# Side-chain swaps in a minibinder for an Aeromonas nucleotidyltransferase domain

The target is a nucleotidyltransferase domain-containing protein from Aeromonas, possibly just one domain of it.

Target sequence: MPNIPEFACVFIDKLTLISPPPSAIWLMGSYANNRNNSNSDVDLLIFGSEAFLSALEPQVSKPHKIDCLVVFNDVDFRDPWQDKRGSLKEWQWRLESERVSKYKGTSFTEGNDEDGAYIVERTEHAILIWPPCPHR

Starting 81-residue binder: RLGRLIRRLRRIPRDFDFNERERRRVRRLLRLARQILEATRRGKPFGNESYRRAVRTLRRRLFRFRRRVVRRERRRRRRRQ

A model of the two together, with the target as the first chain:
């Protein structure tokens, strides 16, 4: 399991207690791809029902330093607290294994003043963090 | 807020006579601004951290660029007087 901050672990626990609960929670972005630092947001992709999505916003406050997107029909998603929505088709989301998925991520790259700065697209992976891995 | 930055960037070439290096810098700033806008509009996995960093960088570079152009124009006017 990837090493994520305590505040994110607490938040994930809250998500799993919502009725109805999510079906899966994936870690993505910098934390899932070993590019995180102390200023990084925790990026979560949450699979659930429309009922879960409707229940989430009124019961849970928008967290600091955590980006949440809820996939509510297996492919379409939105942020529960902001006007941000989209489709996993645009990400080319695909399972690679039971606990790893691939997608086209974007990141901001800053060069020196002469080189400028730009948005880069690259294949990244997401890691399933809920339900937890069956132990041995 | 990003919309205001883009509009400001488009007006700058009209307000100042730029050399070739300065025109390249403005084109790079506009490219970054459009990339940020497109990434946010399409619902790509562009996290809030990356967005904040990109906008902050755009503002910082625009501010520095404008200061240099203003200073250059002030020096030009003084030498003519």
């Amino acid at each position: 399991m990837p090493n994520i901050p305590e505040f994110a672990c607490v938040f994930i626990d809250k998500l799993t207690l919502i009725s109805p609960p999510p079906s899966a929670i994936w870690l993505m972005g910098s934390y899932a791809n070993n590019r995180n630092n102390s200023n990084s947001d925790v990026d979560l992709l949450i699979f659930g029902s429309e009922a879960f999505l409707s229940a989430l916003e009124p019961q849970v406050s928008k967290p600091h330093k955590i980006d949440c997107l809820v996939v509510f029909n297996d492919v379409d998603f939105r942020d529960p607290w902001q006007d941000k929505r989209g489709s996993l088709k645009e990400w080319q989301w695909r399972l690679e294994s039971e606990r790893v998925s691939k997608y086209k991520g974007t990141s901001f790259t800053e060069g020196n003043d002469e080189d400028g700065a730009y948005i880069v697209e690259r294949t990244e992976h997401a890691i399933l963090i809920w339900p937890p891995c069956p132990h041995r | 807020r990003l919309g205001r930055l883009i509009r400001r960037l488009r007006r700058i070439p009209r307000d100042f006579d730029f050399n070739e290096r300065e025109r390249r810098r403005v084109r790079r700033l506009l490219r970054l601004a459009r990339q940020i806008l497109e990434a946010t509009r399409r619902g790509k996995p562009f996290g809030n951290e990356s967005y904040r960093r990109a906008v902050r960088t755009l503002r910082r570079r625009l501010f520095r660029f404008r200061r240099r152009v203003v200073r250059r124009e002030r020096r030009r006017r003084r030498r003519r007087q």

The target site includes a strand carrying Thr106 and Phe108, an acidic loop from Glu110 to Asp115, and nearby Asp41, Asp67 and Trp91. The binder meets it with helices 2 and 3 and their connecting loop. All structures and binding effects here are computed, not measured.

## Ser50Ile

With Ser50Ile, predicted binding stays put. The helix 3 serine only grazes target Ser107 and Phe108. Isoleucine packs against Ser107, but binder Arg61 loses its salt bridge to target Glu110. The starting design remains the current lead.

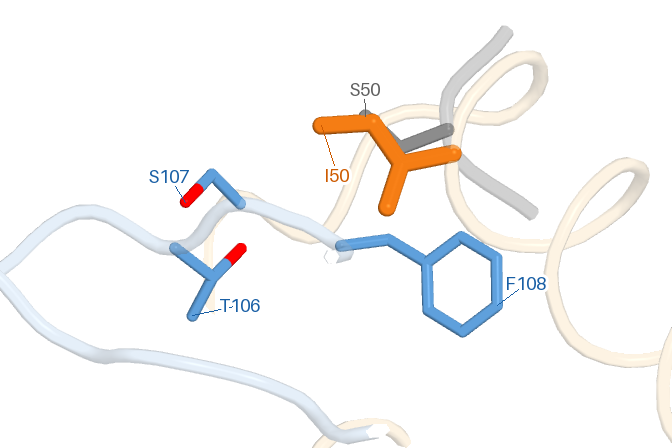
Ser50Ile beside target Thr106, Ser107 and Phe108, with the old side chain gray, the new one orange and target residues blue. The close-ups each come from a single predicted structure, whose polar contacts are dashed; the text goes by what most predictions agree on, which may be fewer bonds.

## Arg42Leu and Phe46Ile

Upon Arg42Leu and Phe46Ile, the modelled complex forms far more readily. Leucine, ending helix 2, rests against target Glu90, which arginine hardly reached. In the loop, isoleucine keeps the backbone hydrogen bond to target Lys84 and contact with Thr106, but leaves Ile119. Binder Ser50 gains a hydrogen bond to the target Phe108 backbone. The loop may seat better, though neither swap is tested alone. This candidate becomes the current lead.

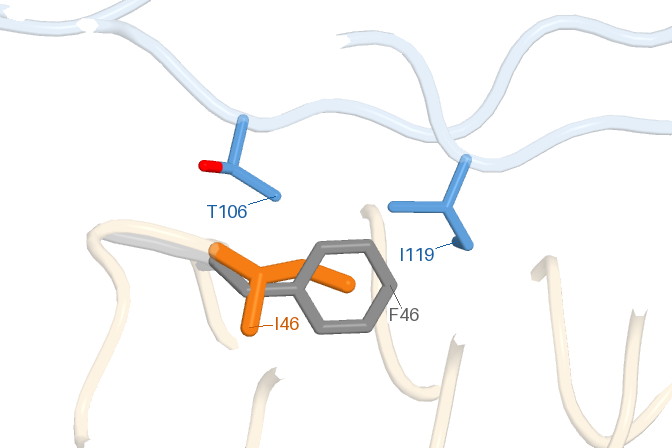
Phe46Ile with target Thr106 and Ile119.

## Asn48Leu and Arg68Lys

The Asn48Leu and Arg68Lys variant, set against the current lead, is predicted to bind far more weakly, with no reliable placement on the target. In helix 3, Asn48 had hydrogen-bonded to target Asp67 and Lys84, and Arg68 had paired with Glu114. Leucine's side chain cannot hydrogen-bond, a plausible cost, but the uncertain pose leaves the cause open. Both swaps are dropped.

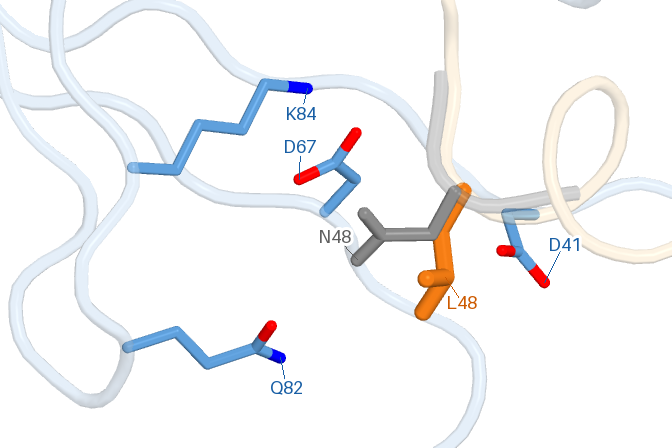
Asn48Leu among target Asp41, Asp67, Gln82 and Lys84.

## Ser50Asp

Checked in silico, Ser50Asp looks like an upgrade. Aspartate preserves serine's hydrogen bond to the target Phe108 backbone and adds packing on Ser107 and Phe108. Isoleucine offered packing without that bond, so the combination may be what helps. Asp50 joins the current lead.

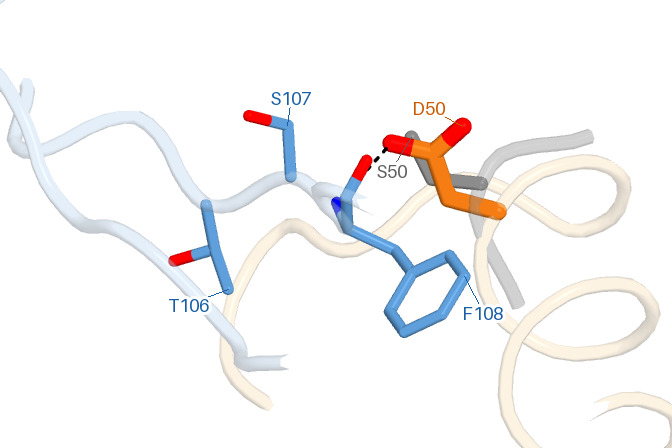
Ser50Asp with target Thr106, Ser107 and Phe108.

## Lys44Trp and Asp50Asn

When Lys44Trp and Asp50Asn are applied, binding should weaken sharply. The loop lysine lies against target Thr106 and forms a salt bridge with Glu121, while tryptophan merely brushes Trp91 and Thr106. Asn50 keeps its packing but loses the backbone bond, and binder Pro45 and Ile46 leave target Thr106. Either polar loss could matter. Neither swap stays.

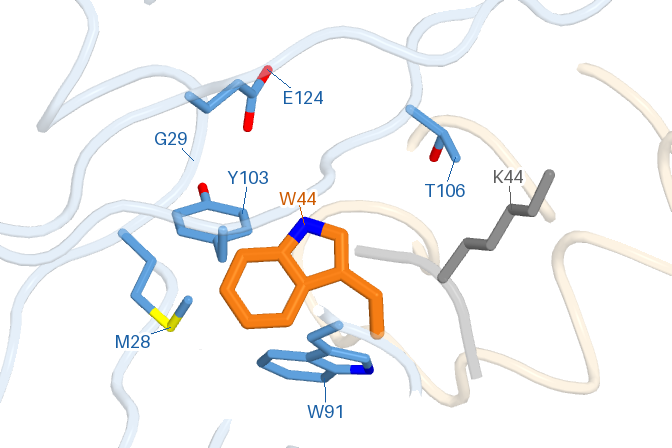
Lys44Trp near target Trp91, Tyr103 and Thr106, with the old binder laid onto the new pose.

## Pro45Gln and Ile46Ala

With Pro45Gln and Ile46Ala, predicted binding falls steeply. Proline nestles against target Trp91, Tyr103, Gly105 and Thr106, whereas glutamine contacts Lys84. Ala46 trades target Lys84 and Thr106 for Leu69, and binder Asn48 lets go of target Asp67. Removing a rigid ring and a branched side chain apparently repositions the loop. The pair is discarded.

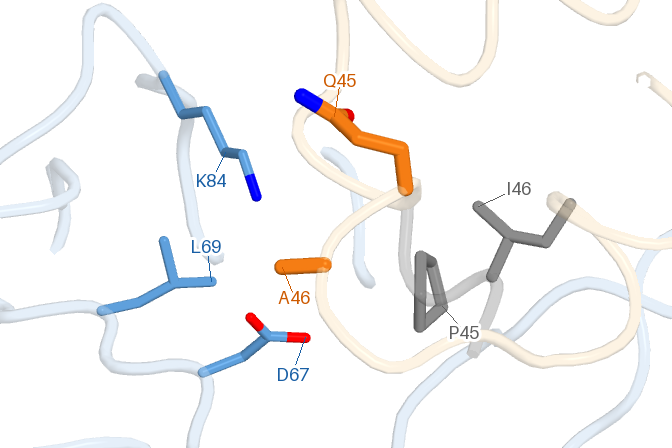
Pro45Gln and Ile46Ala near target Asp67, Leu69 and Lys84, with the old binder laid onto the new pose.

## Arg8Phe and Leu62Ser

Upon Arg8Phe and Leu62Ser, the complex is predicted to form more readily. These positions, in helices 1 and 3, make no lasting target contact before or after. Binder Ile46 gains target Ile119, and Arg61 bonds to the target Glu110 backbone, but the contacts do not explain how the swaps help. Both enter the current lead.

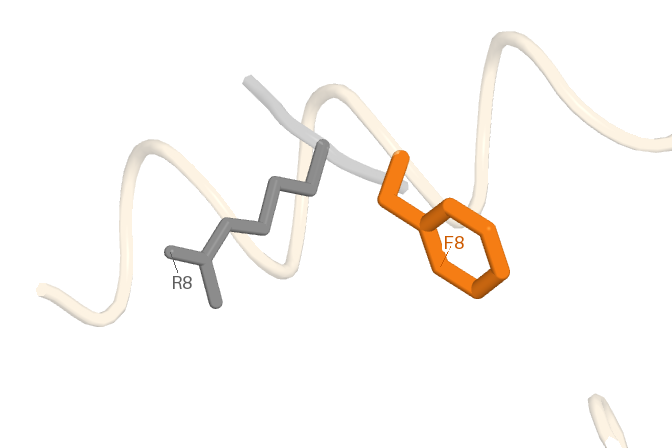
Arg8Phe, with no target residue close enough to draw.

## Gln35Asp and Ala54Ser

The Gln35Asp and Ala54Ser variant is a predicted equivalent of the current lead. In helix 2, aspartate still touches target Ile119 but lacks glutamine's hydrogen bond to its backbone. Ser54 sits on target Phe108 as alanine did. New salt bridges from binder Arg25 and Arg28 to target Asp115 may offset the losses. The lead is unchanged.

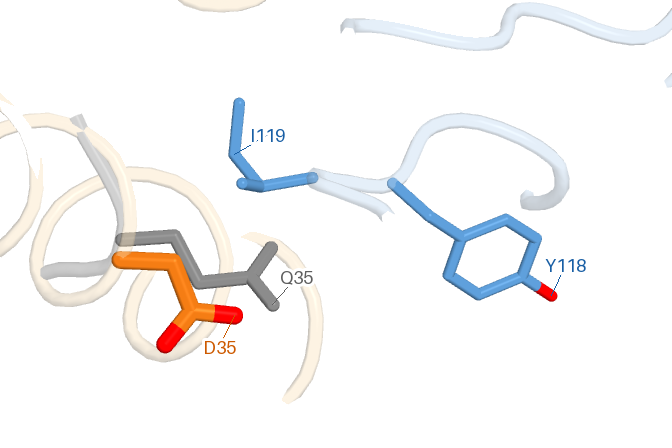
Gln35Asp beside target Tyr118 and Ile119.

## Thr57Val

Checked in silico, Thr57Val looks like a downgrade. This helix 3 position keeps its contact with target Phe108 and adds Glu110, which also pairs with binder Arg53. The added contacts do not explain the decline, though threonine's hydroxyl may suit the acidic surroundings better than a methyl group. Threonine stays.

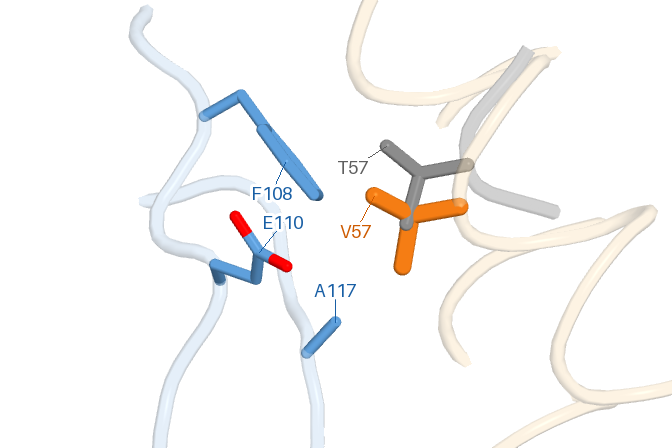
Thr57Val with target Phe108, Glu110 and Ala117.

## Arg28Asn and Glu38Arg

When Arg28Asn and Glu38Arg are applied to helix 2, binding should weaken greatly. Asparagine retains arginine's hydrogen bond to the target Glu114 backbone but packs on Gly116 instead of Asp115. Neither residue at binder position 38 steadily touches the target. Losing positive charge beside the acidic loop is one possible cause. The candidate is set aside.

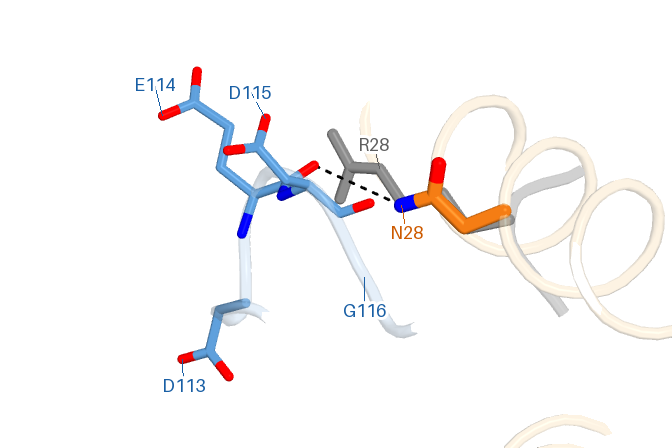
Arg28Asn beside target Asp113, Glu114, Asp115 and Gly116.

## Glu49Thr and Thr57Phe

With Glu49Thr and Thr57Phe, computed binding drops markedly. In helix 3, threonine removes a like-charge encounter with target Asp41 and still hydrogen-bonds to it, though no longer through its own backbone. Phe57 extends beyond target Phe108 to Glu110 and Ala117. Binder Leu42 and Ile46 lose packing, suggesting that the bulky ring may shift the binder. Neither swap is kept.

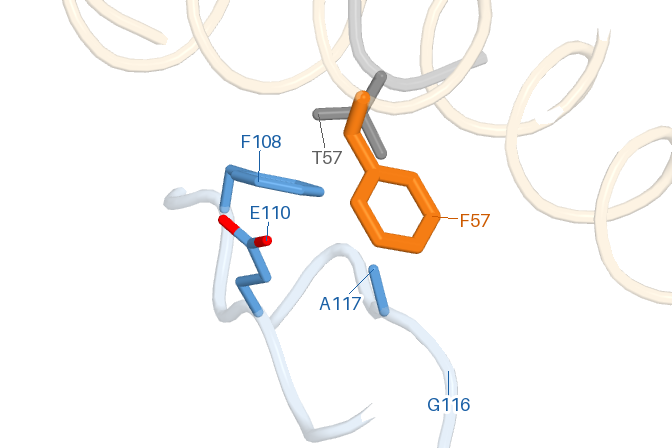
Thr57Phe with target Phe108, Glu110, Gly116 and Ala117.

## Asn48Lys and Thr57Val

Upon Asn48Lys and Thr57Val, the modelled complex forms far less readily. Lysine replaces asparagine's hydrogen bonds with a salt bridge to target Asp67, but approaches the like-charged target Lys62. Val57 again touches target Phe108 and Glu110. Since valine alone costs less, Lys48 probably adds to the loss. The current lead stands.

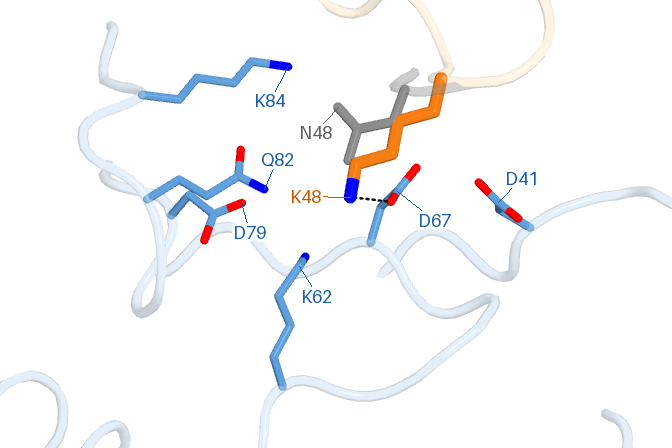
Asn48Lys among target Asp41, Lys62, Asp67 and Lys84.

## Ile46Phe and Gly47Ser

The Ile46Phe and Gly47Ser variant is predicted to be a much weaker binder than the current lead. The restored phenylalanine adds target Ser107 and Phe108 to isoleucine's contacts, while serine, like glycine, only skims the target. Binder Leu32 leaves target Phe108, and Leu42 leaves Glu90. Crowding or lost glycine flexibility could be responsible. The loop stays as it was.

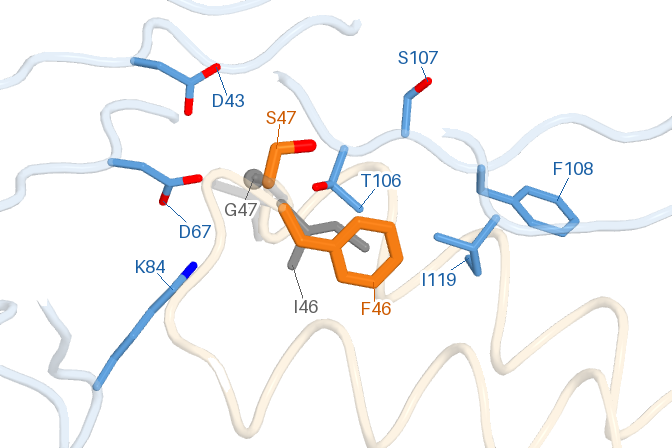
Ile46Phe and Gly47Ser near target Asp43, Lys84, Thr106, Phe108 and Ile119.

## Arg31Gln and Glu49Asp

Checked in silico, Arg31Gln with Glu49Asp looks like a major downgrade. Arginine in helix 2 bonds to the target Ala117 backbone and packs on Tyr118, while glutamine makes no stable contact. Asp49 keeps its backbone bond to target Asp41 but loses the bond to that residue's backbone. Both shorter side chains may lack the necessary reach, and neither is retained.

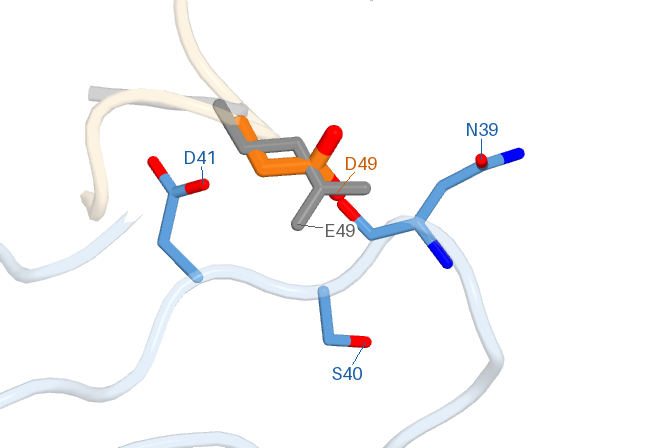
Glu49Asp beside target Asn39, Ser40 and Asp41.

## Gln35Met and Arg61Glu

When Gln35Met and Arg61Glu are applied, binding should weaken substantially. Methionine packs on target Tyr118 and Ile119 but forfeits the backbone hydrogen bond. Arg61, in helix 3, bonds to the target Glu110 and Asn112 backbones and pairs with Asp113. Glutamate loses all of this, plausibly through repulsion from the acidic loop. The pair is dropped.

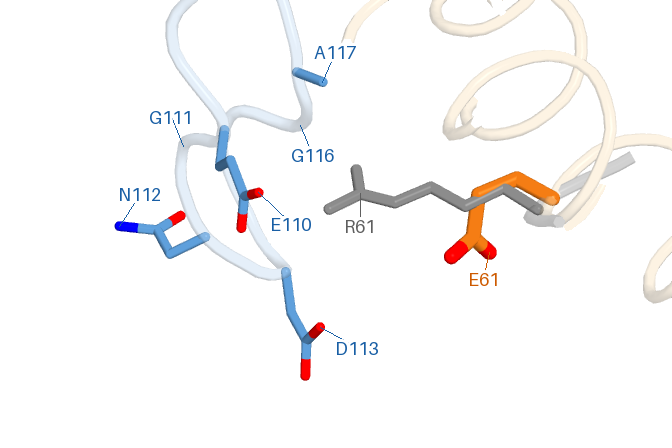
Arg61Glu facing target Glu110, Asn112 and Asp113.

## Arg28Glu and Arg64Lys

With Arg28Glu and Arg64Lys, predicted binding goes down heavily. Glu28 loses the bond to the target Glu114 backbone and scarcely meets Asp115, consistent with charge repulsion. In helix 3, Lys64 stays positive but does not maintain arginine's salt bridge to target Asp113. The current lead is kept.

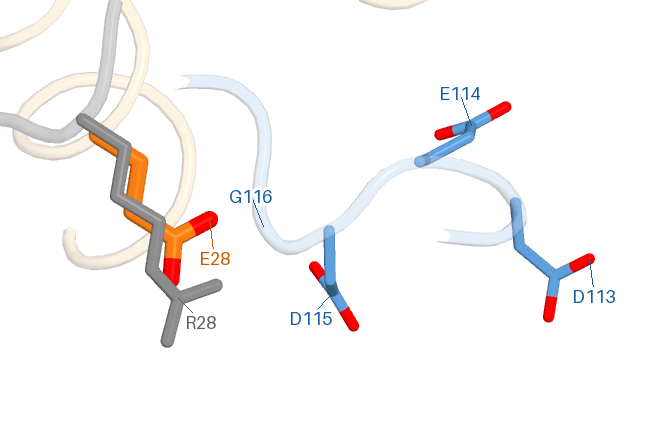
Arg28Glu beside target Asp113, Glu114, Asp115 and Gly116.

## What the target wants

The best design carries Arg8Phe, Arg42Leu, Phe46Ile, Ser50Asp and Leu62Ser. It has a confidently modelled interface and is predicted to bind far better than the start.

Final sequence: RLGRLIRFLRRIPRDFDFNERERRRVRRLLRLARQILEATRLGKPIGNEDYRRAVRTLRRRSFRFRRRVVRRERRRRRRRQ

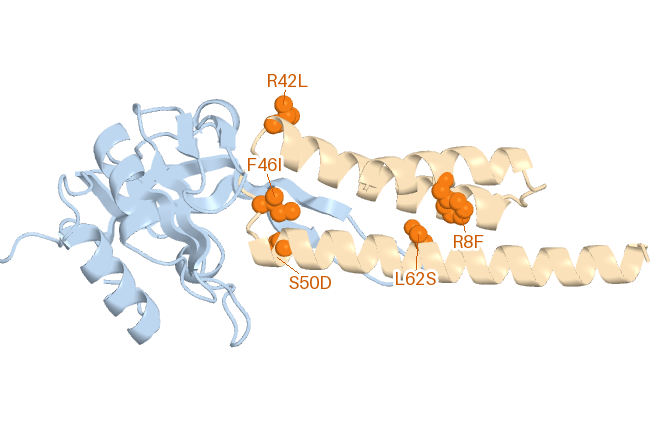
The final complex, with the target pale blue, the binder pale orange and side chains that differ from the start as orange spheres.

The predictions favor arginines at binder positions 28, 31, 61 and 64, along the target's acidic loop and the adjoining Ala117 and Tyr118. Around the binder's loop, they favor Leu42 against target Glu90, Lys44 paired with Glu121, and compact, nonpolar Pro45 and Ile46 on Thr106, followed by Gly47. In helix 3, they favor hydrogen-bonding side chains: Asn48 at target Asp67 and Lys84, Glu49 at Asp41, and Asp50 at the Phe108 backbone, with small, polar Thr57 against Phe108.

The predictions argue against acidic or shorter replacements for those arginines, aromatic bulk in the binder's loop, leucine or lysine at 48, and hydrophobic swaps at 57. Most of these preferences come from paired swaps and remain tentative, with only Ser50Asp and Thr57Val shifting predicted binding on their own.